Engineer: Which surface does this 90-residue minibinder cover? Its target is a Nocardioides protein containing a mycothiol-dependent maleylpyruvate isomerase metal-binding domain.

Target sequence: MPTLQATYLRAAHTFRAVLDRVGAADLVRPVPSCPGWTVSDVVTHVLEHHEHVLGARLAGDVTGDLMATYAAAIPDDPALAATAPYDTLELTLHAWDVARALEADLRLGEDQLTFLEVLAREAGDTLYAEEGFARLEGDAADPAGLDRQGLALLPFGRREDATA

Starting binder: SARRHVKNFLILIVQLEFSRDLRSVSNLQEWLRDNADDIIRYAGGDREYLARLERIARDLRRAVRDGDEAAFDRALAELTRAYRELKALV

Modelled complex:
Amino acid sequence: MPTLQATYLRAAHTFRAVLDRVGAADLVRPVPSCPGWTVSDVVTHVLEHHEHVLGARLAGDVTGDLMATYAAAIPDDPALAATAPYDTLELTLHAWDVARALEADLRLGEDQLTFLEVLAREAGDTLYAEEGFARLEGDAADPAGLDRQGLALLPFGRREDATA
Amino acid sequence: SARRHVKNFLILIVQLEFSRDLRSVSNLQEWLRDNADDIIRYAGGDREYLARLERIARDLRRAVRDGDEAAFDRALAELTRAYRELKALV
Repeated sequence: MPTLQATYLRAAHTFRAVLDRVGAADLVRPVPSCPGWTVSDVVTHVLEHHEHVLGARLAGDVTGDLMATYAAAIPDDPALAATAPYDTLELTLHAWDVARALEADLRLGEDQLTFLEVLAREAGDTLYAEEGFARLEGDAADPAGLDRQGLALLPFGRREDATA
Repeated sequence: SARRHVKNFLILIVQLEFSRDLRSVSNLQEWLRDNADDIIRYAGGDREYLARLERIARDLRRAVRDGDEAAFDRALAELTRAYRELKALV
């Protein structure tokens, strides 16, 4: 069983790989899975959250490796460890969101898909509580024709084969 | 908007930190070229601020070509300070 730290790091590496593909001209591209947001908005949402959560640990170094710093703190910071599953989720989903905006096909690994499936099952309807995810309904929720990754994304309001 | 430019600047810094390569430096240089007038305006008309960013980008490029990690880190720290200055004005 991978540790929480290892699971977070895999999501961080996935996000980094997608971010590495973002050119300056891509920053203004709309993100279909996050309506009203550009690539810049999604990426800065992730980065600003990490900056905020890490706070004093950065000691004014905004360019310190945010995700390595986060991961290193997980074993020794119970408050951070409590939020790390949701930050892992955010890194994973937003990597997929940005990849989709770049028209790249992001394939999540089996352990990443297991993480999504377990989290969705254990959270259940709490995913859709106040300030939660949008529940897909009707045809948008139809599982027919989706592979494992497509099915794993549905609880989080993401449909891989949706037409723009 | 000024806030949009500050956010994009952060993204470029983080890309430089992760990739440390000529492509991430070229992204910064392209952004500076494409947004020069806006950057000057948001820096209070300070053309020397833009000139400073352009020098830092050249320092980053040279550090990558030379494989000089210490020089890269120094230039990145200078860039981060410039980012904080712009952020404080917004």

Analyst: It covers a patch of helices and loops where the target's hydrophobic L19, L27, V43 and L47 lie among acidic residues such as D20 and D41. Binder helix 1 makes most of the contacts, helped by helices 2 and 4. All structures and binding effects here come from computation, not measurement.

Engineer: Compared with the start, does I to V at binder position 11 improve binding?

Analyst: Yes, predicted binding improves greatly, and V11 is carried forward. In helix 1, isoleucine rests against the target's L27, S40, V43 and T44. Valine, one carbon smaller, keeps all but T44. It may let the helix settle better, since binder R4, K7 and L12 gain contacts, though Q15 and K87 lose some.

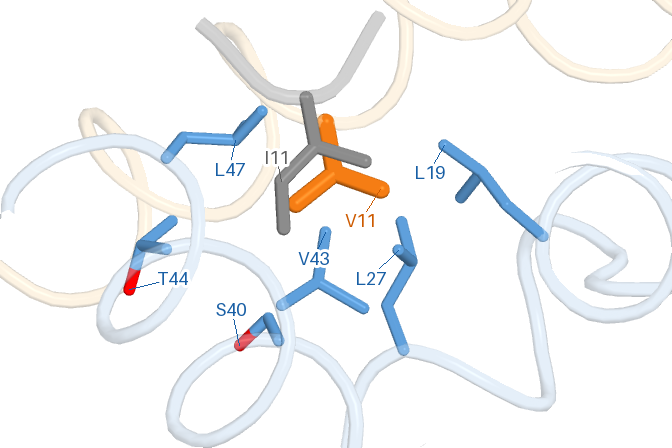
I to V at position 11, with the old side chain gray, the new one orange, and target residues including L27, S40 and V43 blue. Each close-up shows one of several predicted models, with close polar atoms joined by dashes; the text follows the consensus of the predictions, so the two can differ.

Engineer: After N to W at position 8, does binding go down?

Analyst: Yes, it is predicted to fall sharply. This helix 1 asparagine touches target L27 and hydrogen-bonds to S40. The variant has no reliable modelled placement, so crowding by the large ring is only a guess.

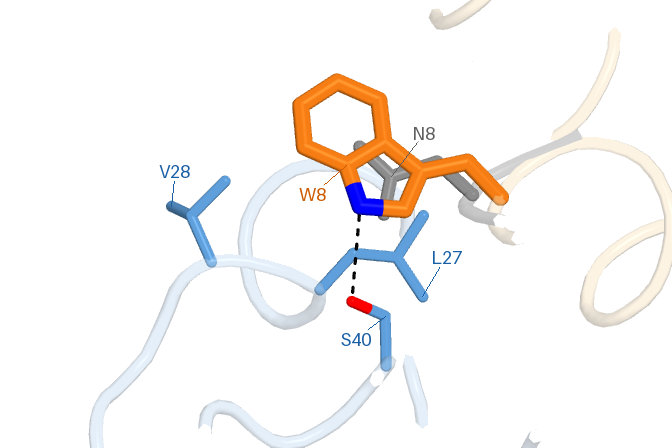
N to W at position 8, with target L27, V28 and S40.

Engineer: Would E to D at position 17 with W to F at position 31 be a gain or a loss?

Analyst: A large predicted loss. The shorter acid in helix 1 keeps target T63 but loses G64. In helix 2, tryptophan grazes target A24 and L27, and phenylalanine only A24. Both mutations shorten the reach, and neither can be blamed alone.

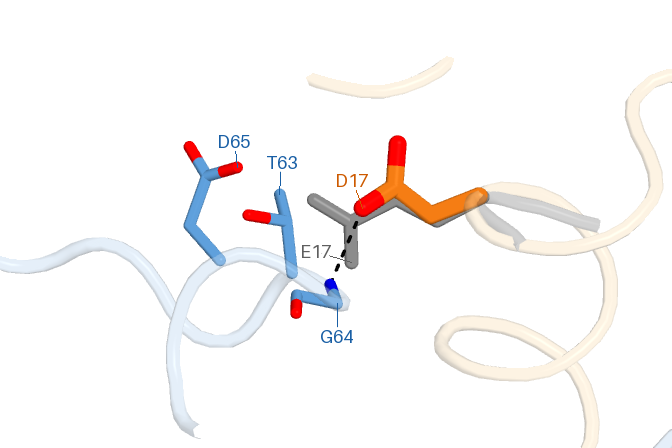
E to D at position 17, with target T63, G64 and D65.

Engineer: Is V to Q at position 11 with E to Y at position 17 an improvement over the best design so far?

Analyst: No, a big step backward in the predictions, with no trustworthy pose to explain it. A polar amide plausibly fits poorly where valine meets target L27 and V43, but the bulky tyrosine could also contribute.

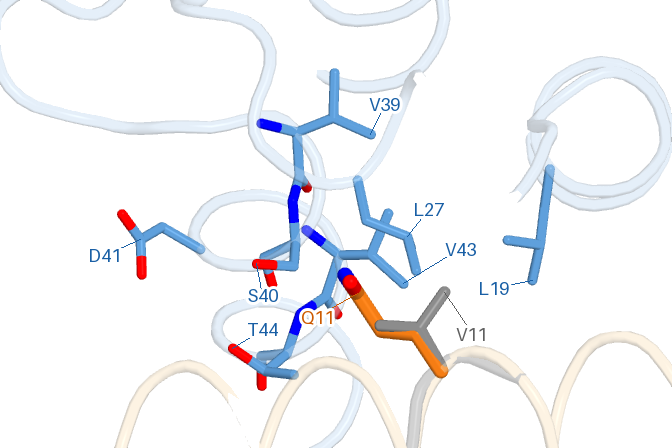
V to Q at position 11, laid onto the earlier design's pose, with target L27, S40 and V43.

Engineer: Is binding impaired by E to D at position 17 plus N to R at position 27?

Analyst: Yes, modelled binding is badly impaired. Binder N27, in helix 2, hydrogen-bonds to the backbone of target V22 and lies against G23. Arginine may be too long for that loop, but the variant's placement is uncertain and the acid changes too.

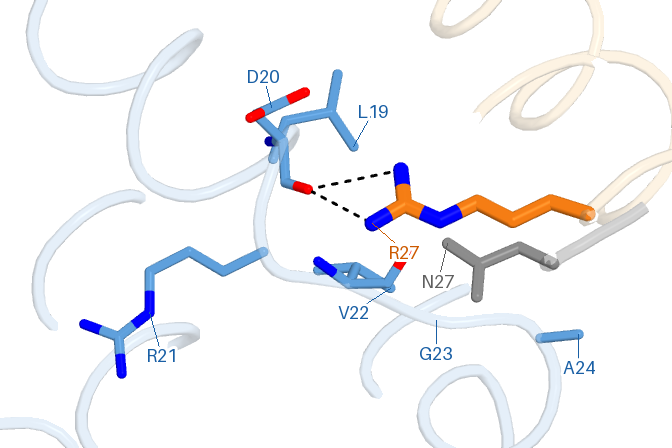
N to R at position 27, with target V22, G23 and A24.

Engineer: Does N to I at position 8 improve binding?

Analyst: No, predicted binding declines steeply. Isoleucine still touches target L27 but cannot hydrogen-bond to S40. Binder R4 also loses its bond to target T38, while N27 gains one to target A24. Together with the tryptophan result, this suggests that hydrophobic bulk suits position 8 poorly.

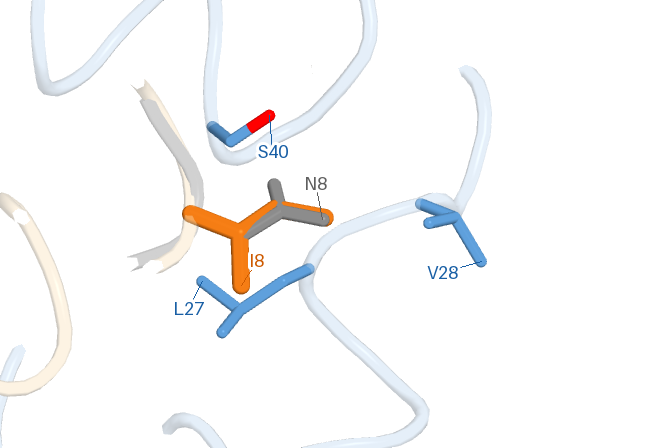
N to I at position 8, with target L27, V28 and S40.

Engineer: With V to A at position 14 and F to S at position 18, does binding drop?

Analyst: No, it rises in the predictions, and both helix 1 mutations are kept. Alanine retains valine's contact with target L47. Phenylalanine lies against target R16 and L19, with a backbone hydrogen bond to R16, whereas serine bonds to D20. The smaller residues may make room for binder Q15, which gains contact with target L19 and the D20 backbone.

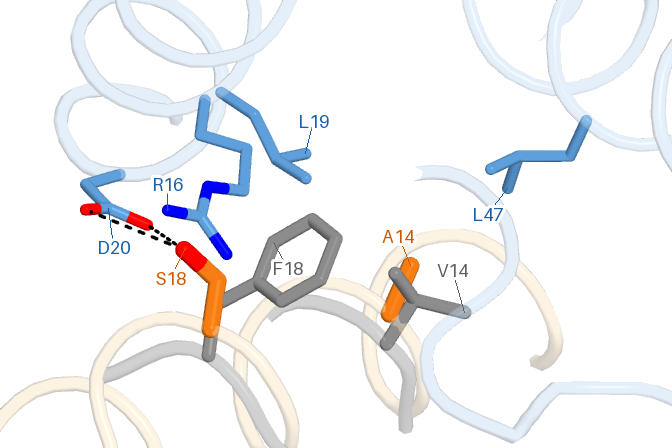
V to A at position 14 and F to S at position 18, with target R16, L19, D20 and L47.

Engineer: Gain or loss for L to M at position 10 with Q to H at position 15?

Analyst: A heavy computed loss. Both sit in helix 1, where methionine keeps target T44 and L47 and adds E48. Glutamine hydrogen-bonds to the target backbone at L19, D20 and V22, but histidine retains only D20. Its rigid ring probably cannot replace the flexible amide, though that mutation is not isolated.

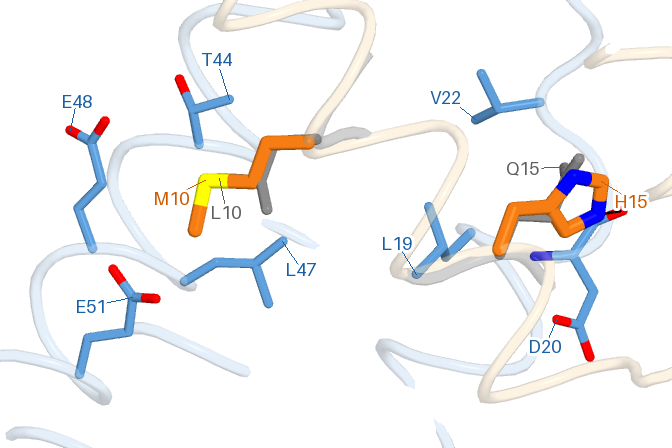
L to M at position 10 and Q to H at position 15, with target L19, D20, V22, T44 and L47.

Engineer: Is K to A at position 87 an improvement?

Analyst: No, it is predicted to be on par, so K87 stays. This helix 4 lysine only brushes target E48, and alanine makes no lasting contact, so there seems little to lose here.

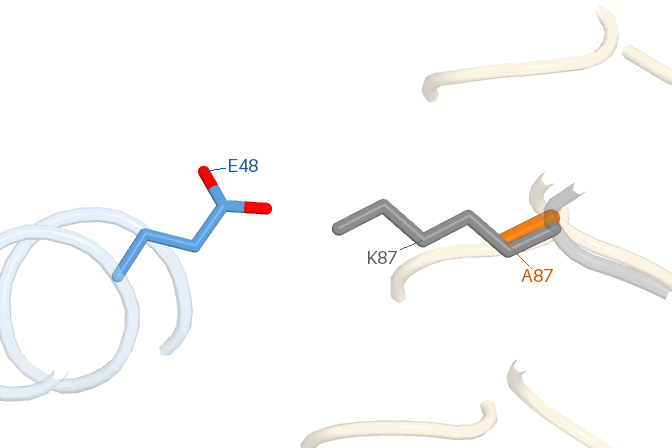
K to A at position 87, with target E48.

Engineer: Is binding impaired by R to Q at position 4 and N to Q at position 8?

Analyst: Not at all; predicted binding is enhanced, making this the best design so far. In helix 1, Q4 hydrogen-bonds to target D41, replacing arginine's salt bridge there and its bond to T38. Q8 keeps target L27 but gives up the S40 bond, which is apparently dispensable. These contacts do not explain the gain.

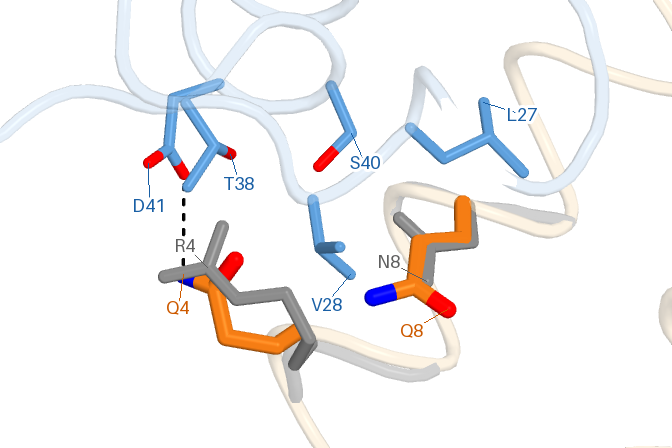
R to Q at position 4 and N to Q at position 8, with target L27, T38, S40 and D41.

Engineer: Does Q back to R at position 4, with E to N at position 17, improve on that?

Analyst: No, computed binding is about level, and neither mutation is kept. Arginine restores the salt bridge to target D41. Asparagine removes a negative charge near target D65 but loses the hydrogen bond to the G64 backbone, so the effects may cancel.

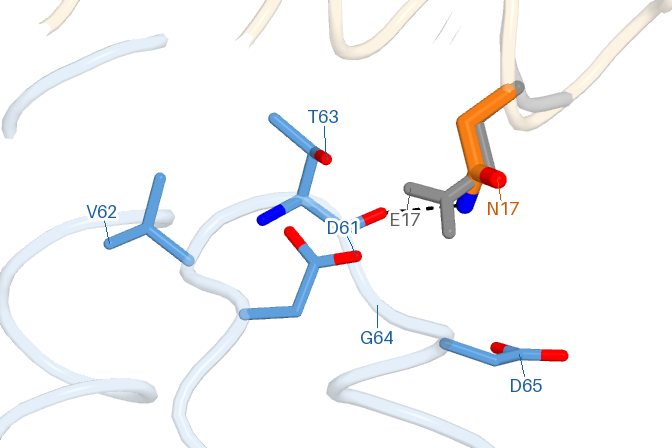
E to N at position 17, with target T63, G64 and D65.

Engineer: After E to D at position 17 and S to R at position 18, does binding go down?

Analyst: Yes, it is predicted to go down. Aspartate keeps the bond to target G64. Arginine replaces serine's hydrogen bond to target D20 with a salt bridge, but approaches the target's positive R16. Binder Q15 also loses contacts with target L19 and D20, so repulsion and crowding may outweigh the bridge.

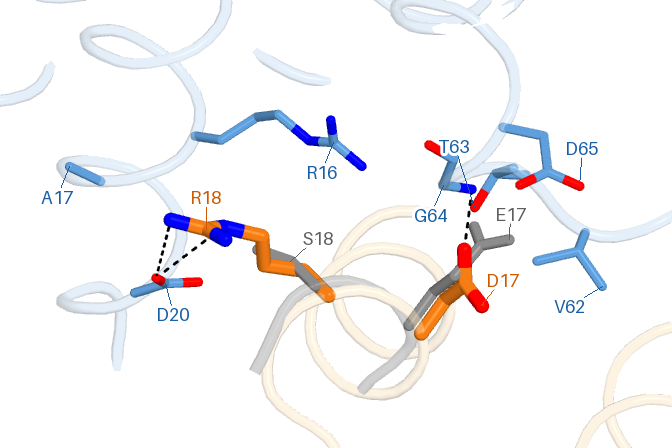
E to D at position 17 and S to R at position 18, with target R16, D20, G64 and D65.

Engineer: Would K to R at position 7 with L to Y at position 12 be a gain or a loss?

Analyst: A large modelled loss. Position 7's salt bridge moves from target D41 to E48, and tyrosine only skims target L27, where leucine sits snugly. Binder Q4, V11 and Q15 lose contacts too, suggesting that the larger pair unsettles helix 1, which carries them all.

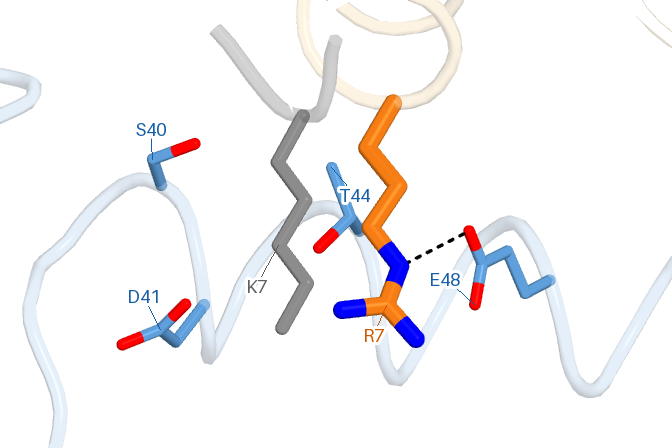
K to R at position 7, with target D41, T44 and E48.

Engineer: Is Q to R at position 4 with N to R at position 27 an improvement?

Analyst: No, a major predicted setback. R4 regains the salt bridge to target D41. R27 keeps the backbone bond to target V22 but swaps A24 for D20, while binder Q15 and R23 lose bonds to that stretch. Since R4 is tolerated in other variants, R27 is the likelier cause.

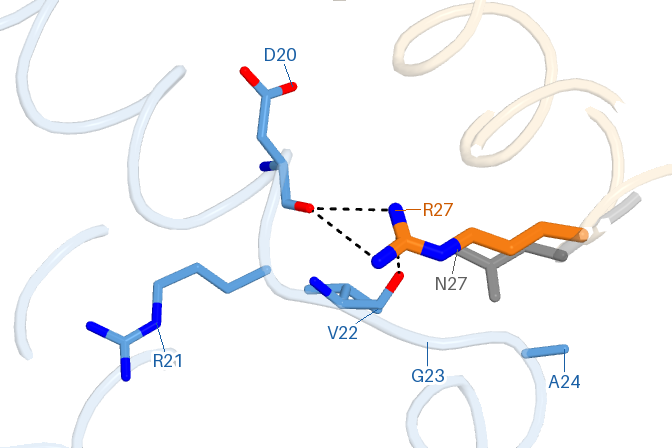
N to R at position 27, with target D20 through A24.

Engineer: Is binding impaired by V to G at position 11?

Analyst: Yes, severely in the predictions, and no dependable pose emerges. Glycine has no side chain to set against target L27, S40 and V43, and it tends to loosen helices. Either could explain the result.

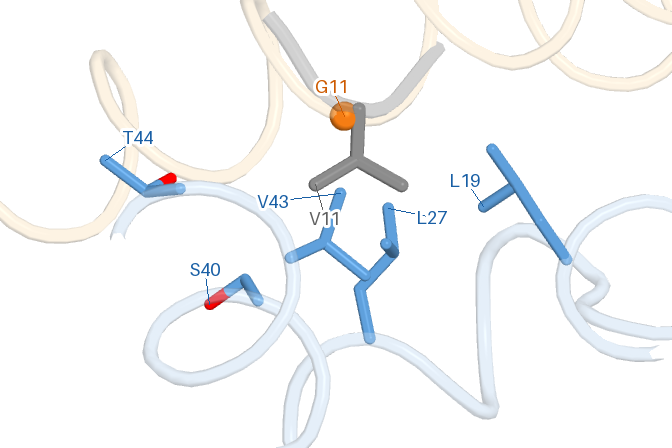
V to G at position 11, with target L27, S40 and V43.

Engineer: Does N to E at position 27 with R to F at position 84 improve binding?

Analyst: No, expected binding declines greatly. Glutamate keeps target G23 and A24 but loses the V22 backbone bond, perhaps because it lacks asparagine's hydrogen-bond donor. In helix 4, position 84 trades glancing contacts with target G60 and D61 for one with E51, and its share of the loss is unclear.

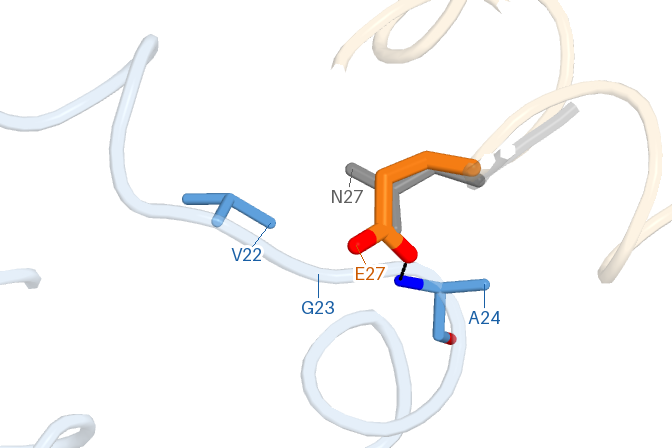
N to E at position 27, with target V22, G23 and A24.

Engineer: Which design comes out best overall?

Analyst: The one carrying Q4, Q8, V11, A14 and S18. It is predicted to bind far better than the start, with a confidently modelled interface.

Its sequence: SARQHVKQFLVLIAQLESSRDLRSVSNLQEWLRDNADDIIRYAGGDREYLARLERIARDLRRAVRDGDEAAFDRALAELTRAYRELKALV

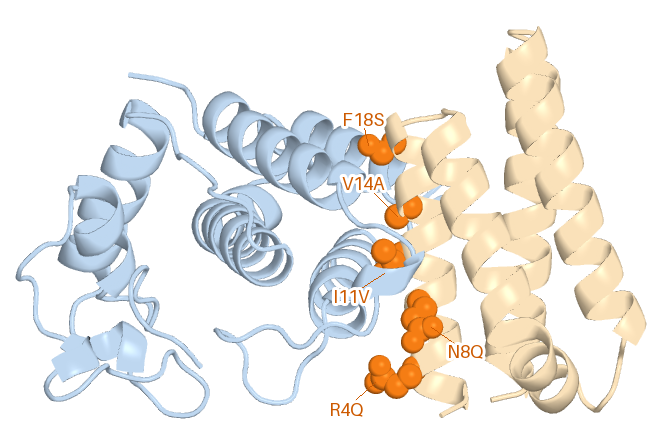
The final complex, with the target pale blue, the binder pale orange, and side chains that differ from the start as orange spheres.

Engineer: So what does this target want from a binder?

Analyst: The predictions favor a close-fitting helix 1. The clearest case is position 11, where valine suits target L27 and V43 much better than isoleucine or glycine. Binder L10 and L12 extend the hydrophobic contact, and small residues at 14 and 18 are favored as a pair.

Around these, the predictions favor polar side chains of suitable reach: Q4 and K7 toward target D41, Q8 beside target L27, and S18 toward target D20. The amides of binder Q15 and N27, helped by R23, hold the target backbone from L19 to A24.

They disfavor hydrophobic bulk at position 8. On the less certain evidence of paired mutations, they also disfavor replacing Q15 or N27, enlarging positions 7 and 12 together, and putting arginine at 18, close to the target's R16.